Q: The target is a gamma-glutamylcyclotransferase AIG2-like domain-containing protein from Paenibacillus sp. YN15, with this sequence: MHHSPSRAYTMIRAEVCTDSYSAAGGIMGYYYLFSYGTFIDREVQHILFGRNVTVGAAVLPGYSRFAAEDGYYYVLPAPGCCVKGELLCLSADDLVVADLWEDVPKYVRALKTVLRENGTAVTAYVYCRSNPQARKPAPPGTLAAIPRSRVIAAAKELAAELSPGDRR

The binder is a nanobody, numbered sequentially like the target, and it starts as: EVQLVESGGGLVQAGGSLRLSCAASGFGVGTIGRTWYRQAPGKEREWVAAIFTEDLTFYADSVKGRFTISRDNSKNTVYLQMNSLKPEDTAVYYCNVFDGDENGEIEEYWGQGTQVTVSS

Here is the predicted structure of the unmutated complex.
């Protein structure tokens, strides 16, 4: 018989992506990442990962989103709040690129429970800033506090470093 | 101690409207999120709509444009306004709430359900 449905089950383990969009039926080595910032941008995704990796809208409960002095966003615990974002499905190789973009260890991946738009729970990686600074709220509907053209240029610069001709 | 009570269901003719309510006690309405699910006889439970903090709303494709989820924090109540009802909308409607803490634990509470019957 079923367990009581009154308790959400939280598992501190990475989930393998099972969405058909991302990995042709959930092939091993694909993982969920919840993004609240620049990875949501479709052009950034294409530049860094070579494809659209978004699988759906999601929220990170119990957090709020803030702007750092460098114009990138980060999250901190905030009971009663949530952060709007998107779930991405990334391979292990994509996660290496994501770590470089997030300038690890300035941001580090941590596993958090996120909620899909229908309320179902998913364990996903979330990049959290290691040394948070001023708590300036991030304006809703924006992906960074620096111009989009600069984000795109930075993504292109990183991509060029990753494929110096021998990666083809 | 956390209780959810749905109300507002009933019998309605196709094309009609109903407004469901989900009154909560034991916690605040805007803590994390509130959802509506429905289950027709012999079918799996189906998500309908969600409202999260800051009035962030989502809808299943089958109800977009016809249903509206909203909340009244002063009454600790979430509503589902259902317009242009179809016989396919016949189901028991359940509300649910997600309550999370800073440790990432999610607790989920469900109501008892309210019957909606749409006749042709």
């Amino acid at each position: 018989m079923h367990h009581s449905p009154s308790r959400a089950y939280t598992m501190i383990r990475a989930e393998v992506c099972t969405d058909s969009y991302s990995a042709a039926g959930g092939i091993m080595g694909y993982y969920y990442l919840f993004s609240y910032g620049t990875f949501i941008d479709r052009e950034v995704q294409h530049i860094l990962f070579g494809r659209n990796v978004t699988v759906g809208a999601a929220v990170l409960p119990g957090y709020s989103r803030f702007a750092a002095e460098d114009g990138y966003y980060y999250v901190l615990p905030a009971p009663g709040c949530c952060v709007k974002g998107e779930l991405l499905c990334l391979s292990a190789d994509d996660l290496v690129v994501a770590d470089l973009w997030e300038d690890v260890p300035k941001y580090v991946r941590a596993l958090k429970t996120v909620l899909r738009e229908n309320g179902t729970a998913v364990t996903a990686y979330v990049y959290c800033r290691s040394n948070p600074q001023a708590r300036k709220p991030a304006p809703p509907g924006t992906l960074a506090a620096i111009p989009r053209s600069r984000v795109i240029a930075a993504a292109k610069e990183l991509a060029a470093e990753l494929s110096p001709g021998d990666r083809r | 101690e956390v209780q959810l009570v749905e109300s507002g269901g009933g019998l309605v003719q196709a094309g009609g409207s109903l407004r469901l309510s989900c009154a909560a006690s034991g916690f605040g309405v805007g803590t994390i999120g509130r959802t509506w699910y429905r289950q027709a006889p012999g079918k799996e439970r189906e998500w309908v709509a969600a409202i999260f903090t800051e009035d962030l709303t989502f809808y299943a494709d089958s109800v977009k444009g016809r249903f509206t989820i909203s909340r009244d924090n002063s009454k600790n109540t979430v509503y589902l306004q259902m317009n242009s009802l179809k016989p396919e909308d016949t189901a028991v409607y359940y509300c649910n709430v997600f309550d999370g803490d800073e440790n990432g634990e999610i607790e989920e509470y469900w109501g008892q359900g309210t019957q909606v019957t749409v006749s042709s």

Where does it sit?

A: On target strands carrying Val59, Pro61, Cys82, Lys84 and Leu115, and on the loops at Gly80 and Asn118. The binder's CDR2 covers the area around Val59 and Cys82, its CDR3 reaches Thr113 and Gly119, and its framework meets Glu117 and Asn118. All structures and outcomes here are computed, with no experiment behind them.

Q: Each round alters the parent sequence, meaning the best design so far. Should I expect Glu108Gln to leave binding intact, or change it?

A: Change it for the better, by prediction. In CDR3, Glu108 grazes the target's Ser6, while Gln108 grazes its Gly119. Such faint contacts explain little, though shedding a negative charge may help. Gln108 joins the parent sequence.

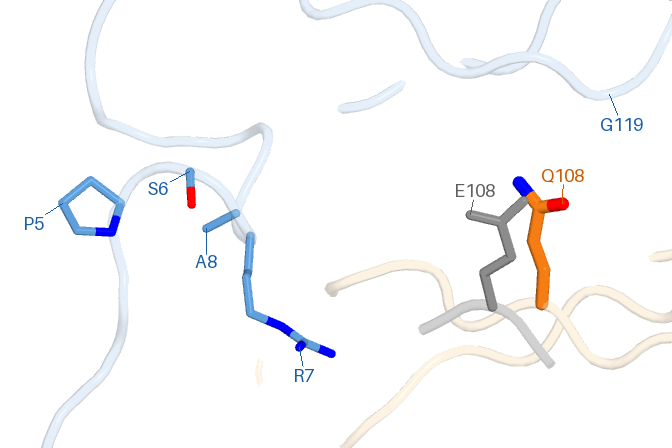
Glu108Gln near the target's Ser6 and Gly119, with the old side chain gray, the new one orange and target residues blue. Dashes in these pictures mark polar contacts in a single prediction; some don't hold up in repeat predictions, and the text doesn't count them.

Q: Suppose Phe52Leu were present. Would the nanobody become a poorer binder?

A: Yes, a far poorer one in the model. Phe52, in CDR2, rests on the target's Val59 and Leu115; with leucine, no reliable pose emerges. Leucine is also hydrophobic, so this patch probably needs the ring's size or flat shape.

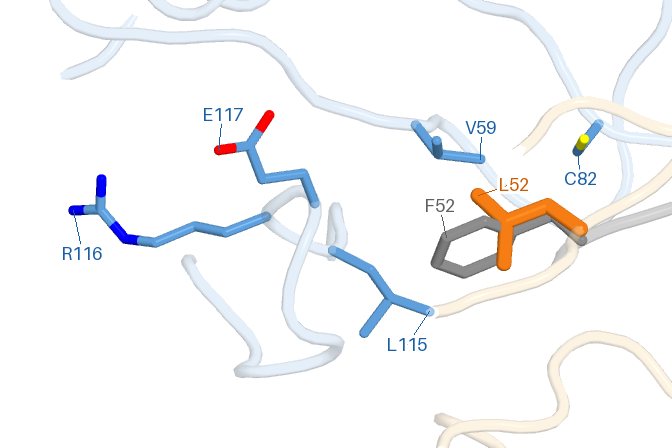
Phe52Leu overlaid on the earlier pose, by the target's Val59 and Leu115.

Q: How would you characterise the impact of Gly30Ile on the bound state?

A: Its predicted stability is about unaltered. Neither residue at this CDR1 position keeps hold of the target. The binder's Thr53 stops packing against the target's Gly80, at no evident cost. Gly30 stays.

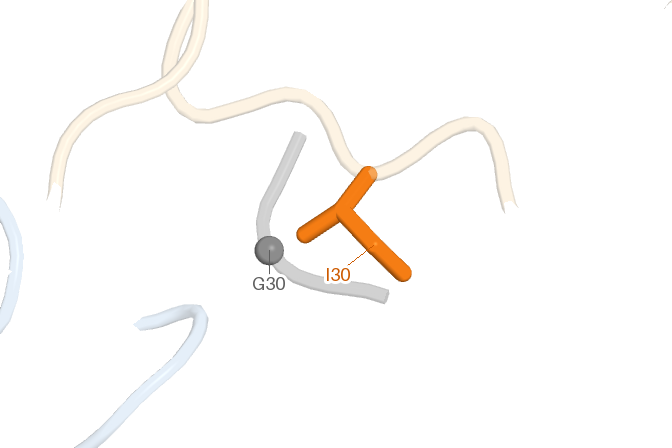
Gly30Ile, with the old binder overlaid on the new pose and no target residue close enough to draw.

Q: If the parent sequence acquires Glu54Phe, which direction would binding move?

A: Sharply downward, the predictions say. Glu54, in CDR2, only brushes the target's Cys81 and Cys82. Phenylalanine packs against Cys81, but the binder's Thr53 loses its packing on the target's Gly80. The ring may unsettle the loop more than its new contact repays.

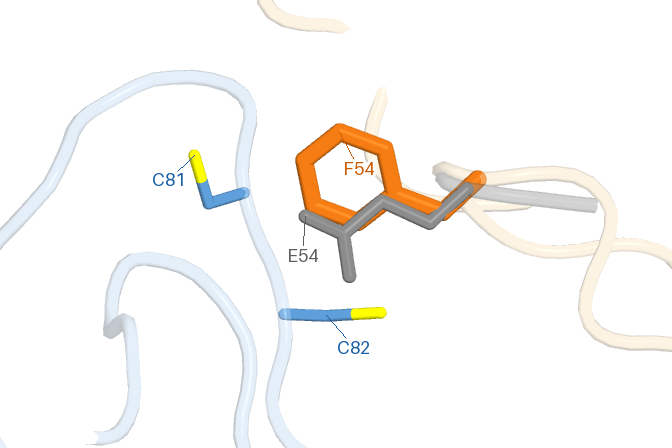
Glu54Phe beside the target's Cys81 and Cys82.

Q: Should I expect Gly30Phe with Leu56Phe to change binding?

A: The pair leaves predicted binding about intact. Phe30 reaches the target's Pro79, and in CDR2 Phe56 adds the target's Cys82 to leucine's contact with Lys84. The pose shifts, bringing the binder's Glu54 against Cys82 and its Phe58 against Lys84. The extra contacts bring no clear gain, and neither substitution is kept.

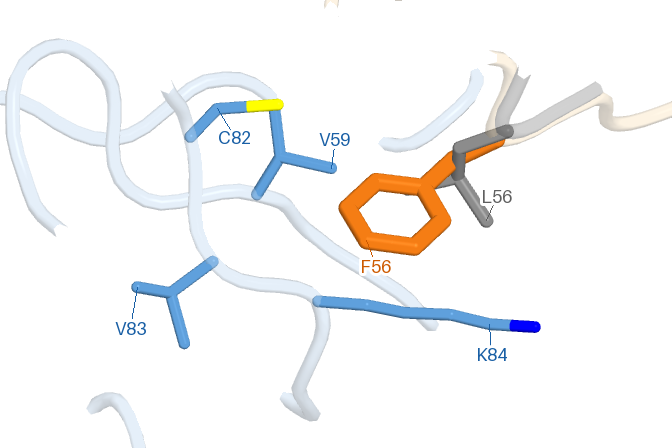
Leu56Phe near the target's Cys82 and Lys84.

Q: Suppose Thr53Asp were present. Would this be a poorer binder?

A: Yes, it is predicted to be much poorer. Thr53, in CDR2, lies against the target's Gly80 and hydrogen-bonds to the backbone of Cys82. With aspartate, the model cannot place the binder confidently. A negative charge near backbone carbonyl oxygens is a plausible cause.

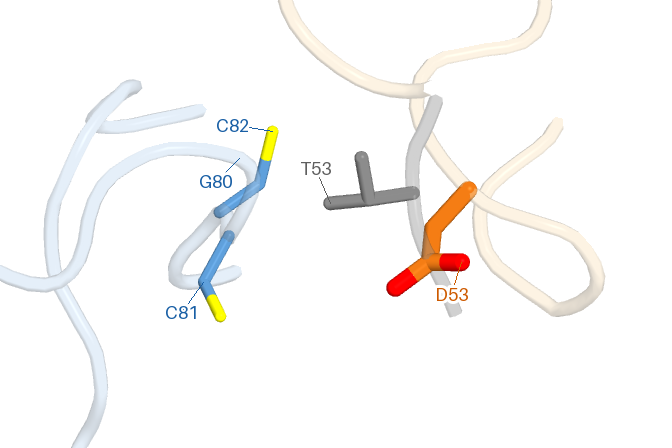
Thr53Asp by the target's Gly80, Cys81 and Cys82.

Q: What does Leu56Ile do to the bound state?

A: The modelled bound state is stabilised. Leucine packs only against the target's Lys84, whereas isoleucine also reaches Val59 and Cys82. The binder's Thr53 gains a hydrogen bond to the target's Gly80 backbone, and its Phe58 meets Lys84. Branching closer to the backbone seems to fit these strands better. Ile56 is carried forward.

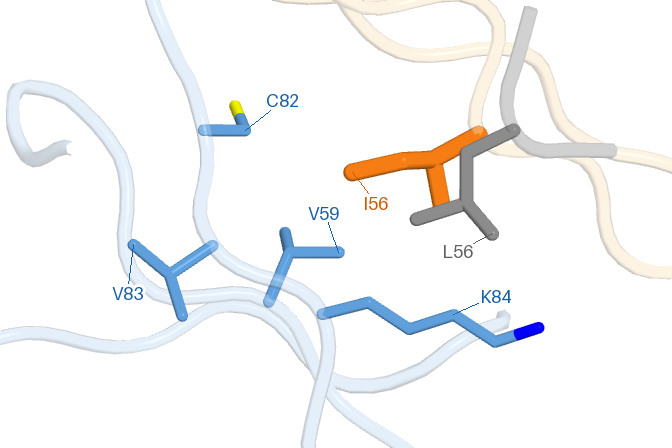
Leu56Ile among the target's Val59, Cys82 and Lys84.

Q: With Glu54Arg, which way would binding move?

A: A long way down, by prediction. Arginine merely skims the target's Ser64 and Cys81, and the binder's Ile56 loses contact with the target's Cys82. As with phenylalanine, replacing the glutamate with something larger seems to disturb a neighbour, though the contacts hardly explain so large a drop.

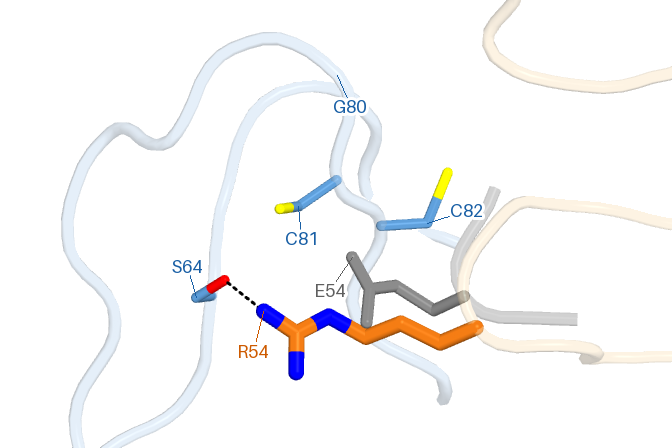
Glu54Arg near the target's Ser64, Cys81 and Cys82.

Q: Should I expect Thr53Trp to leave binding intact?

A: Yes, roughly intact in the model. Threonine's hydrogen bonds to the target's Gly80 and Cys82 backbone disappear, but tryptophan lies across Gly80, Cys81 and Cys82. Broader packing may make up for them, which suggests that aspartate's trouble is charge rather than size. Thr53 remains for this round.

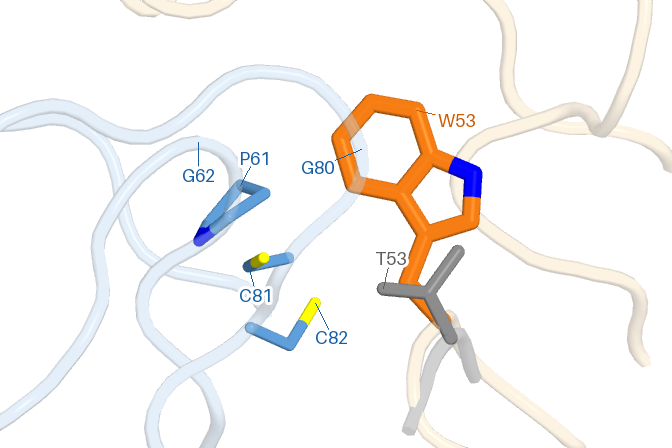
Thr53Trp against the target's Gly80, Cys81 and Cys82.

Q: Suppose Glu54Ile and Ile106Pro were both present. Would binding be poorer?

A: Yes, it is expected to be poorer. Ile54 makes no lasting target contact. In CDR3, Pro106 packs against the target's Thr113, where isoleucine in the parent sequence just grazes Pro61. The pose shifts, and the binder's Thr53 loses its hydrogen bond to the target's Gly80. Either substitution could be responsible, although the loss matches the other replacements of Glu54.

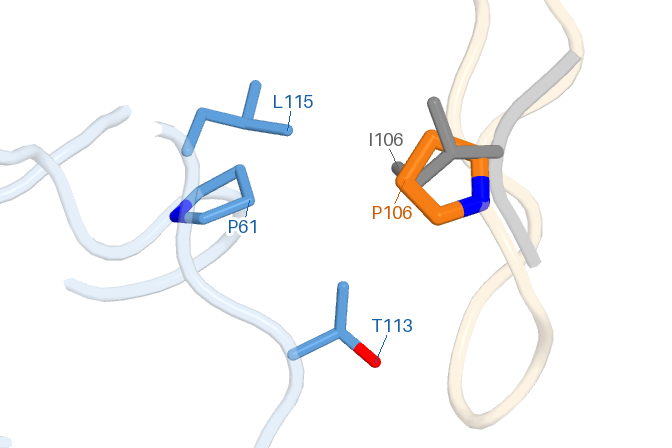
Ile106Pro near the target's Pro61, Thr113 and Leu115.

Q: How would you characterise the impact of Thr53Asn with Phe98Leu?

A: The computed bound state is stabilised. Asn53 keeps the packing and backbone hydrogen bond at the target's Gly80, giving up the bond to Cys82 and the packing on Cys81. In CDR3, Leu98 sits on the target's Gly119, as phenylalanine does. The binder's Phe52 gains contact with the target's Glu117, and its Glu54 settles against Cys82. Neither substitution can be credited alone, and both enter the parent sequence. Asparagine is nearly aspartate's shape but neutral, again pointing to charge as aspartate's problem.

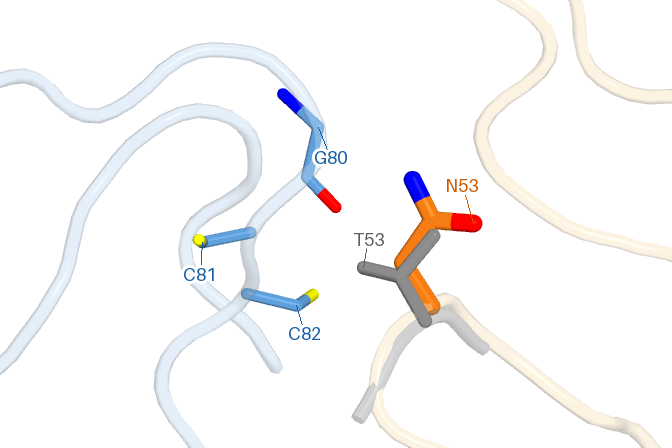
Thr53Asn beside the target's Gly80, Cys81 and Cys82.

Q: If the parent sequence acquires Phe52Leu and Phe58Gln, where would binding go?

A: Steeply downward, as modelled, with no dependable pose. Phe52 covers the target's Val59, Leu115 and Glu117, while Phe58, also in CDR2, covers Ala57, Val59, Lys84 and Glu117. Phe52Leu is already very damaging alone, so this says little about glutamine.

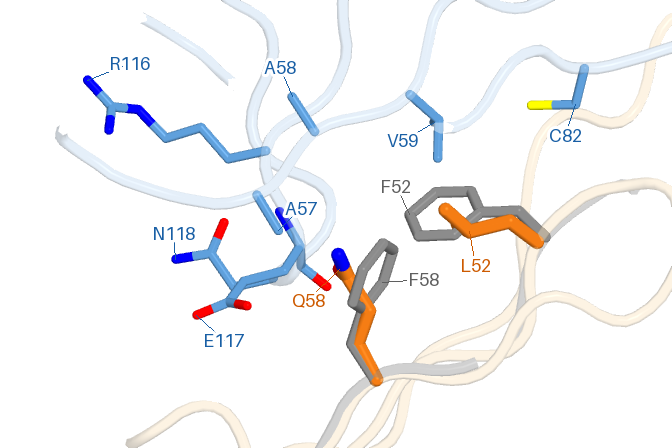
Phe52Leu and Phe58Gln overlaid on the earlier pose, near the target's Ala57, Val59 and Glu117.

Q: Should I expect Ile32Val to change binding?

A: No, predicted binding stays much the same. Both side chains at this CDR1 position rest on the target's Pro61, so isoleucine's extra carbon appears dispensable. With nothing gained, Ile32 stays.

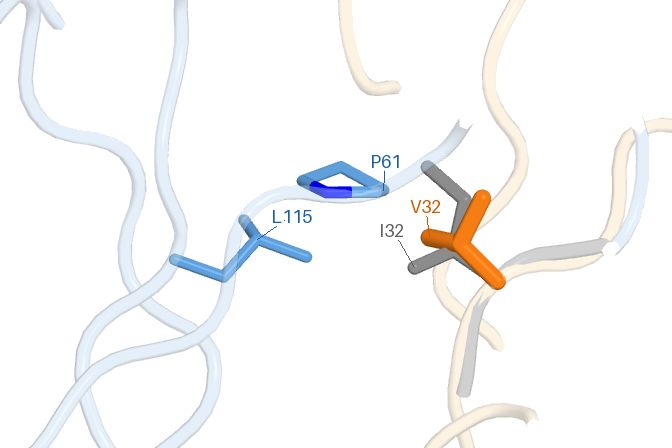
Ile32Val, with the old binder overlaid on the new pose, by the target's Pro61 and Leu115.

Q: Suppose Phe58Arg were present. Would the nanobody bind more poorly?

A: Yes, far more poorly by prediction, and no trustworthy pose remains. A flexible, charged side chain presumably cannot replace a ring lying over the target's Ala57 and Val59. Arginine might pair with the target's Glu117, but it would also approach the positive Lys84.

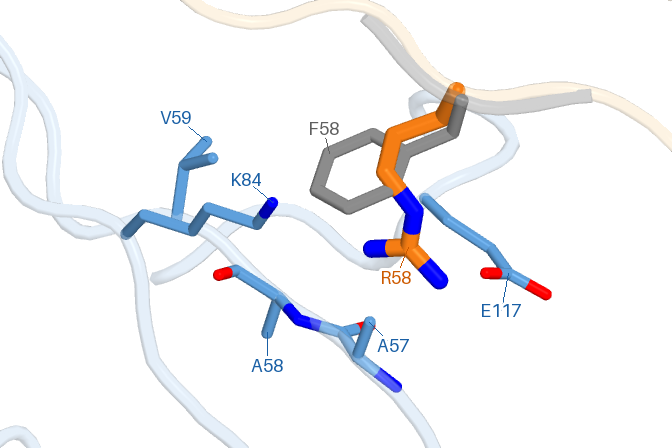
Phe58Arg overlaid on the earlier pose, near the target's Ala57, Val59, Lys84 and Glu117.

Q: What is the impact of Gly30Ile on the present parent sequence?

A: The bound state is predicted to be about as stable as before. This time isoleucine reaches the target's Pro79 and Gly80, where glycine makes no steady contact, and the binder's Asn53 packs against the target's Cys82. Touching this edge of the site seems to add little, so Gly30 is retained.

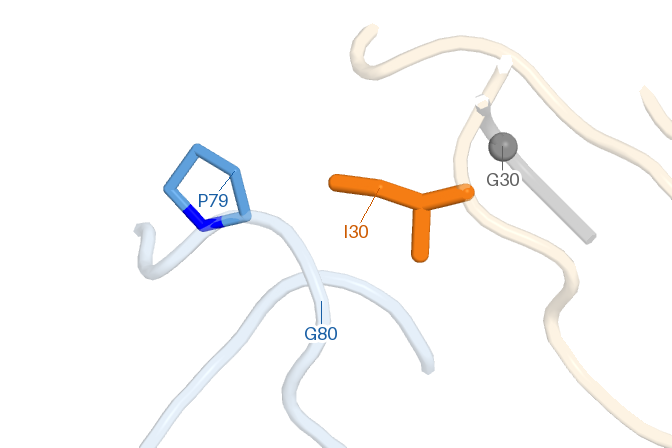
Gly30Ile beside the target's Pro79 and Gly80.

Q: With Phe52Ile and Phe58Ile together, which direction would binding move?

A: Far downward in the predictions, which find no convincing pose. Both rings leave the patch around the target's Val59. The effects cannot be separated, but hydrophobic character alone appears insufficient there.

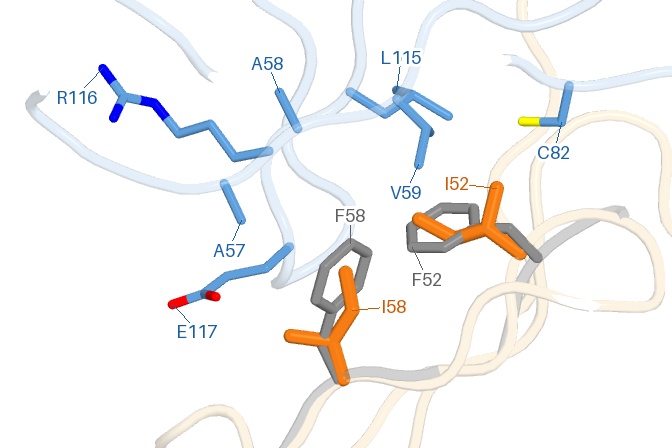
Phe52Ile and Phe58Ile overlaid on the earlier pose, around the target's Ala57, Val59, Leu115 and Glu117.

Q: Should I expect Thr57Ile with Asn103Ser to leave binding intact?

A: Yes, about intact as computed. Neither position 57 in CDR2 nor 103 in CDR3 engages the target steadily, before or after. The binder's Asn53 picks up contact with the target's Cys82, without clear benefit. Neither substitution is adopted.

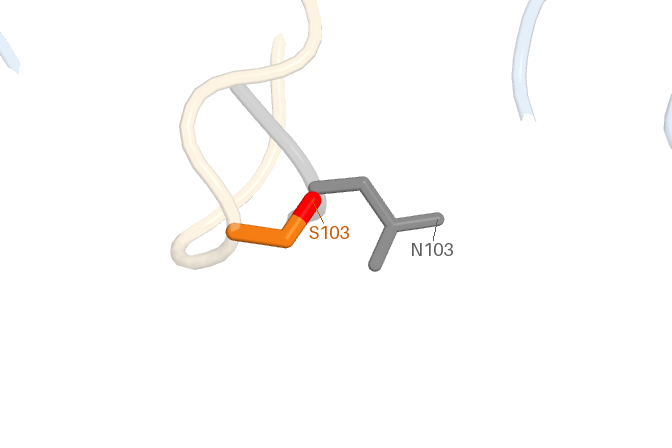
Asn103Ser, with no target residue near enough to draw.

Q: Suppose Thr35Asn were present. Would this become a poorer binder?

A: Yes, a poorer one in the model. Thr35, in CDR1, lightly touches the target's Asn118 and Gly119, and asparagine just as lightly touches Glu117 and Asn118. The binder's Phe52 and Asn53 even gain contacts, with the target's Gly119 and Cys82 respectively, so the contacts do not account for the decline. Thr35 stays.

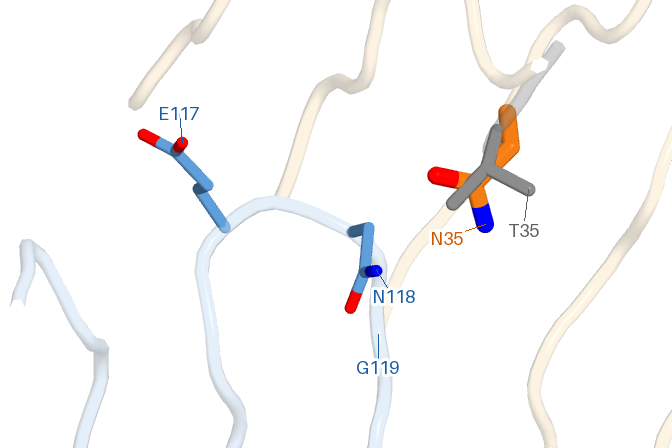
Thr35Asn near the target's Glu117, Asn118 and Gly119.

Q: Which design is best overall?

A: The one carrying Thr53Asn, Leu56Ile, Phe98Leu and Glu108Gln. Its interface is modelled with confidence, and it is predicted to bind far better than the starting design: EVQLVESGGGLVQAGGSLRLSCAASGFGVGTIGRTWYRQAPGKEREWVAAIFNEDITFYADSVKGRFTISRDNSKNTVYLQMNSLKPEDTAVYYCNVLDGDENGEIEQYWGQGTQVTVSS

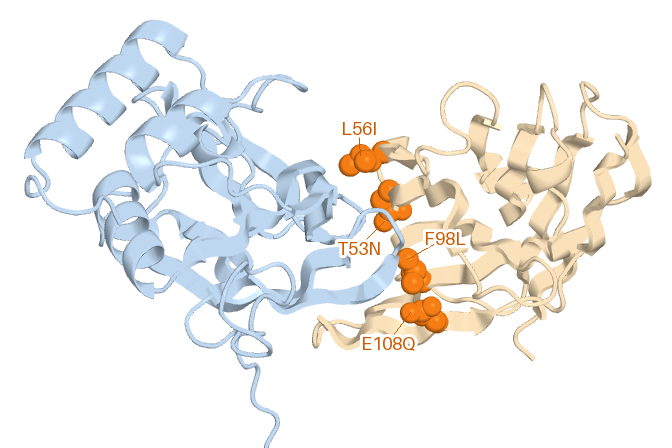
The final complex, with the target pale blue, the binder pale orange and the side chains that differ from the start as orange spheres.

Q: What does this target want from a binder?

A: The predictions favor aromatic rings at binder positions 52 and 58, covering the target's Val59 and its surroundings, with isoleucine at 56 fitted against Val59, Cys82 and Lys84. They favor an uncharged residue at 53, beside the target's Gly80, and glutamate at 54, beside Cys81 and Cys82. Isoleucine or valine at 32 serves for the target's Pro61, and glutamine is preferred to glutamate at 108.

In the best model, the binder's Tyr37 hydrogen-bonds to the target's Asn118 backbone, and Trp47 lies on Glu117 and Asn118. The backbone of the binder's Gly104 bonds to the target's Thr113, though none of these three is varied. The binder's Leu98 and Ile106 add hydrophobic packing on the target's Gly119, Thr113 and Leu115.

The predictions argue against giving up either CDR2 ring, and against aspartate at 53, bulky replacements at 54 and asparagine at 35. Extra contact at the rim, as from position 30, brings no clear predicted gain.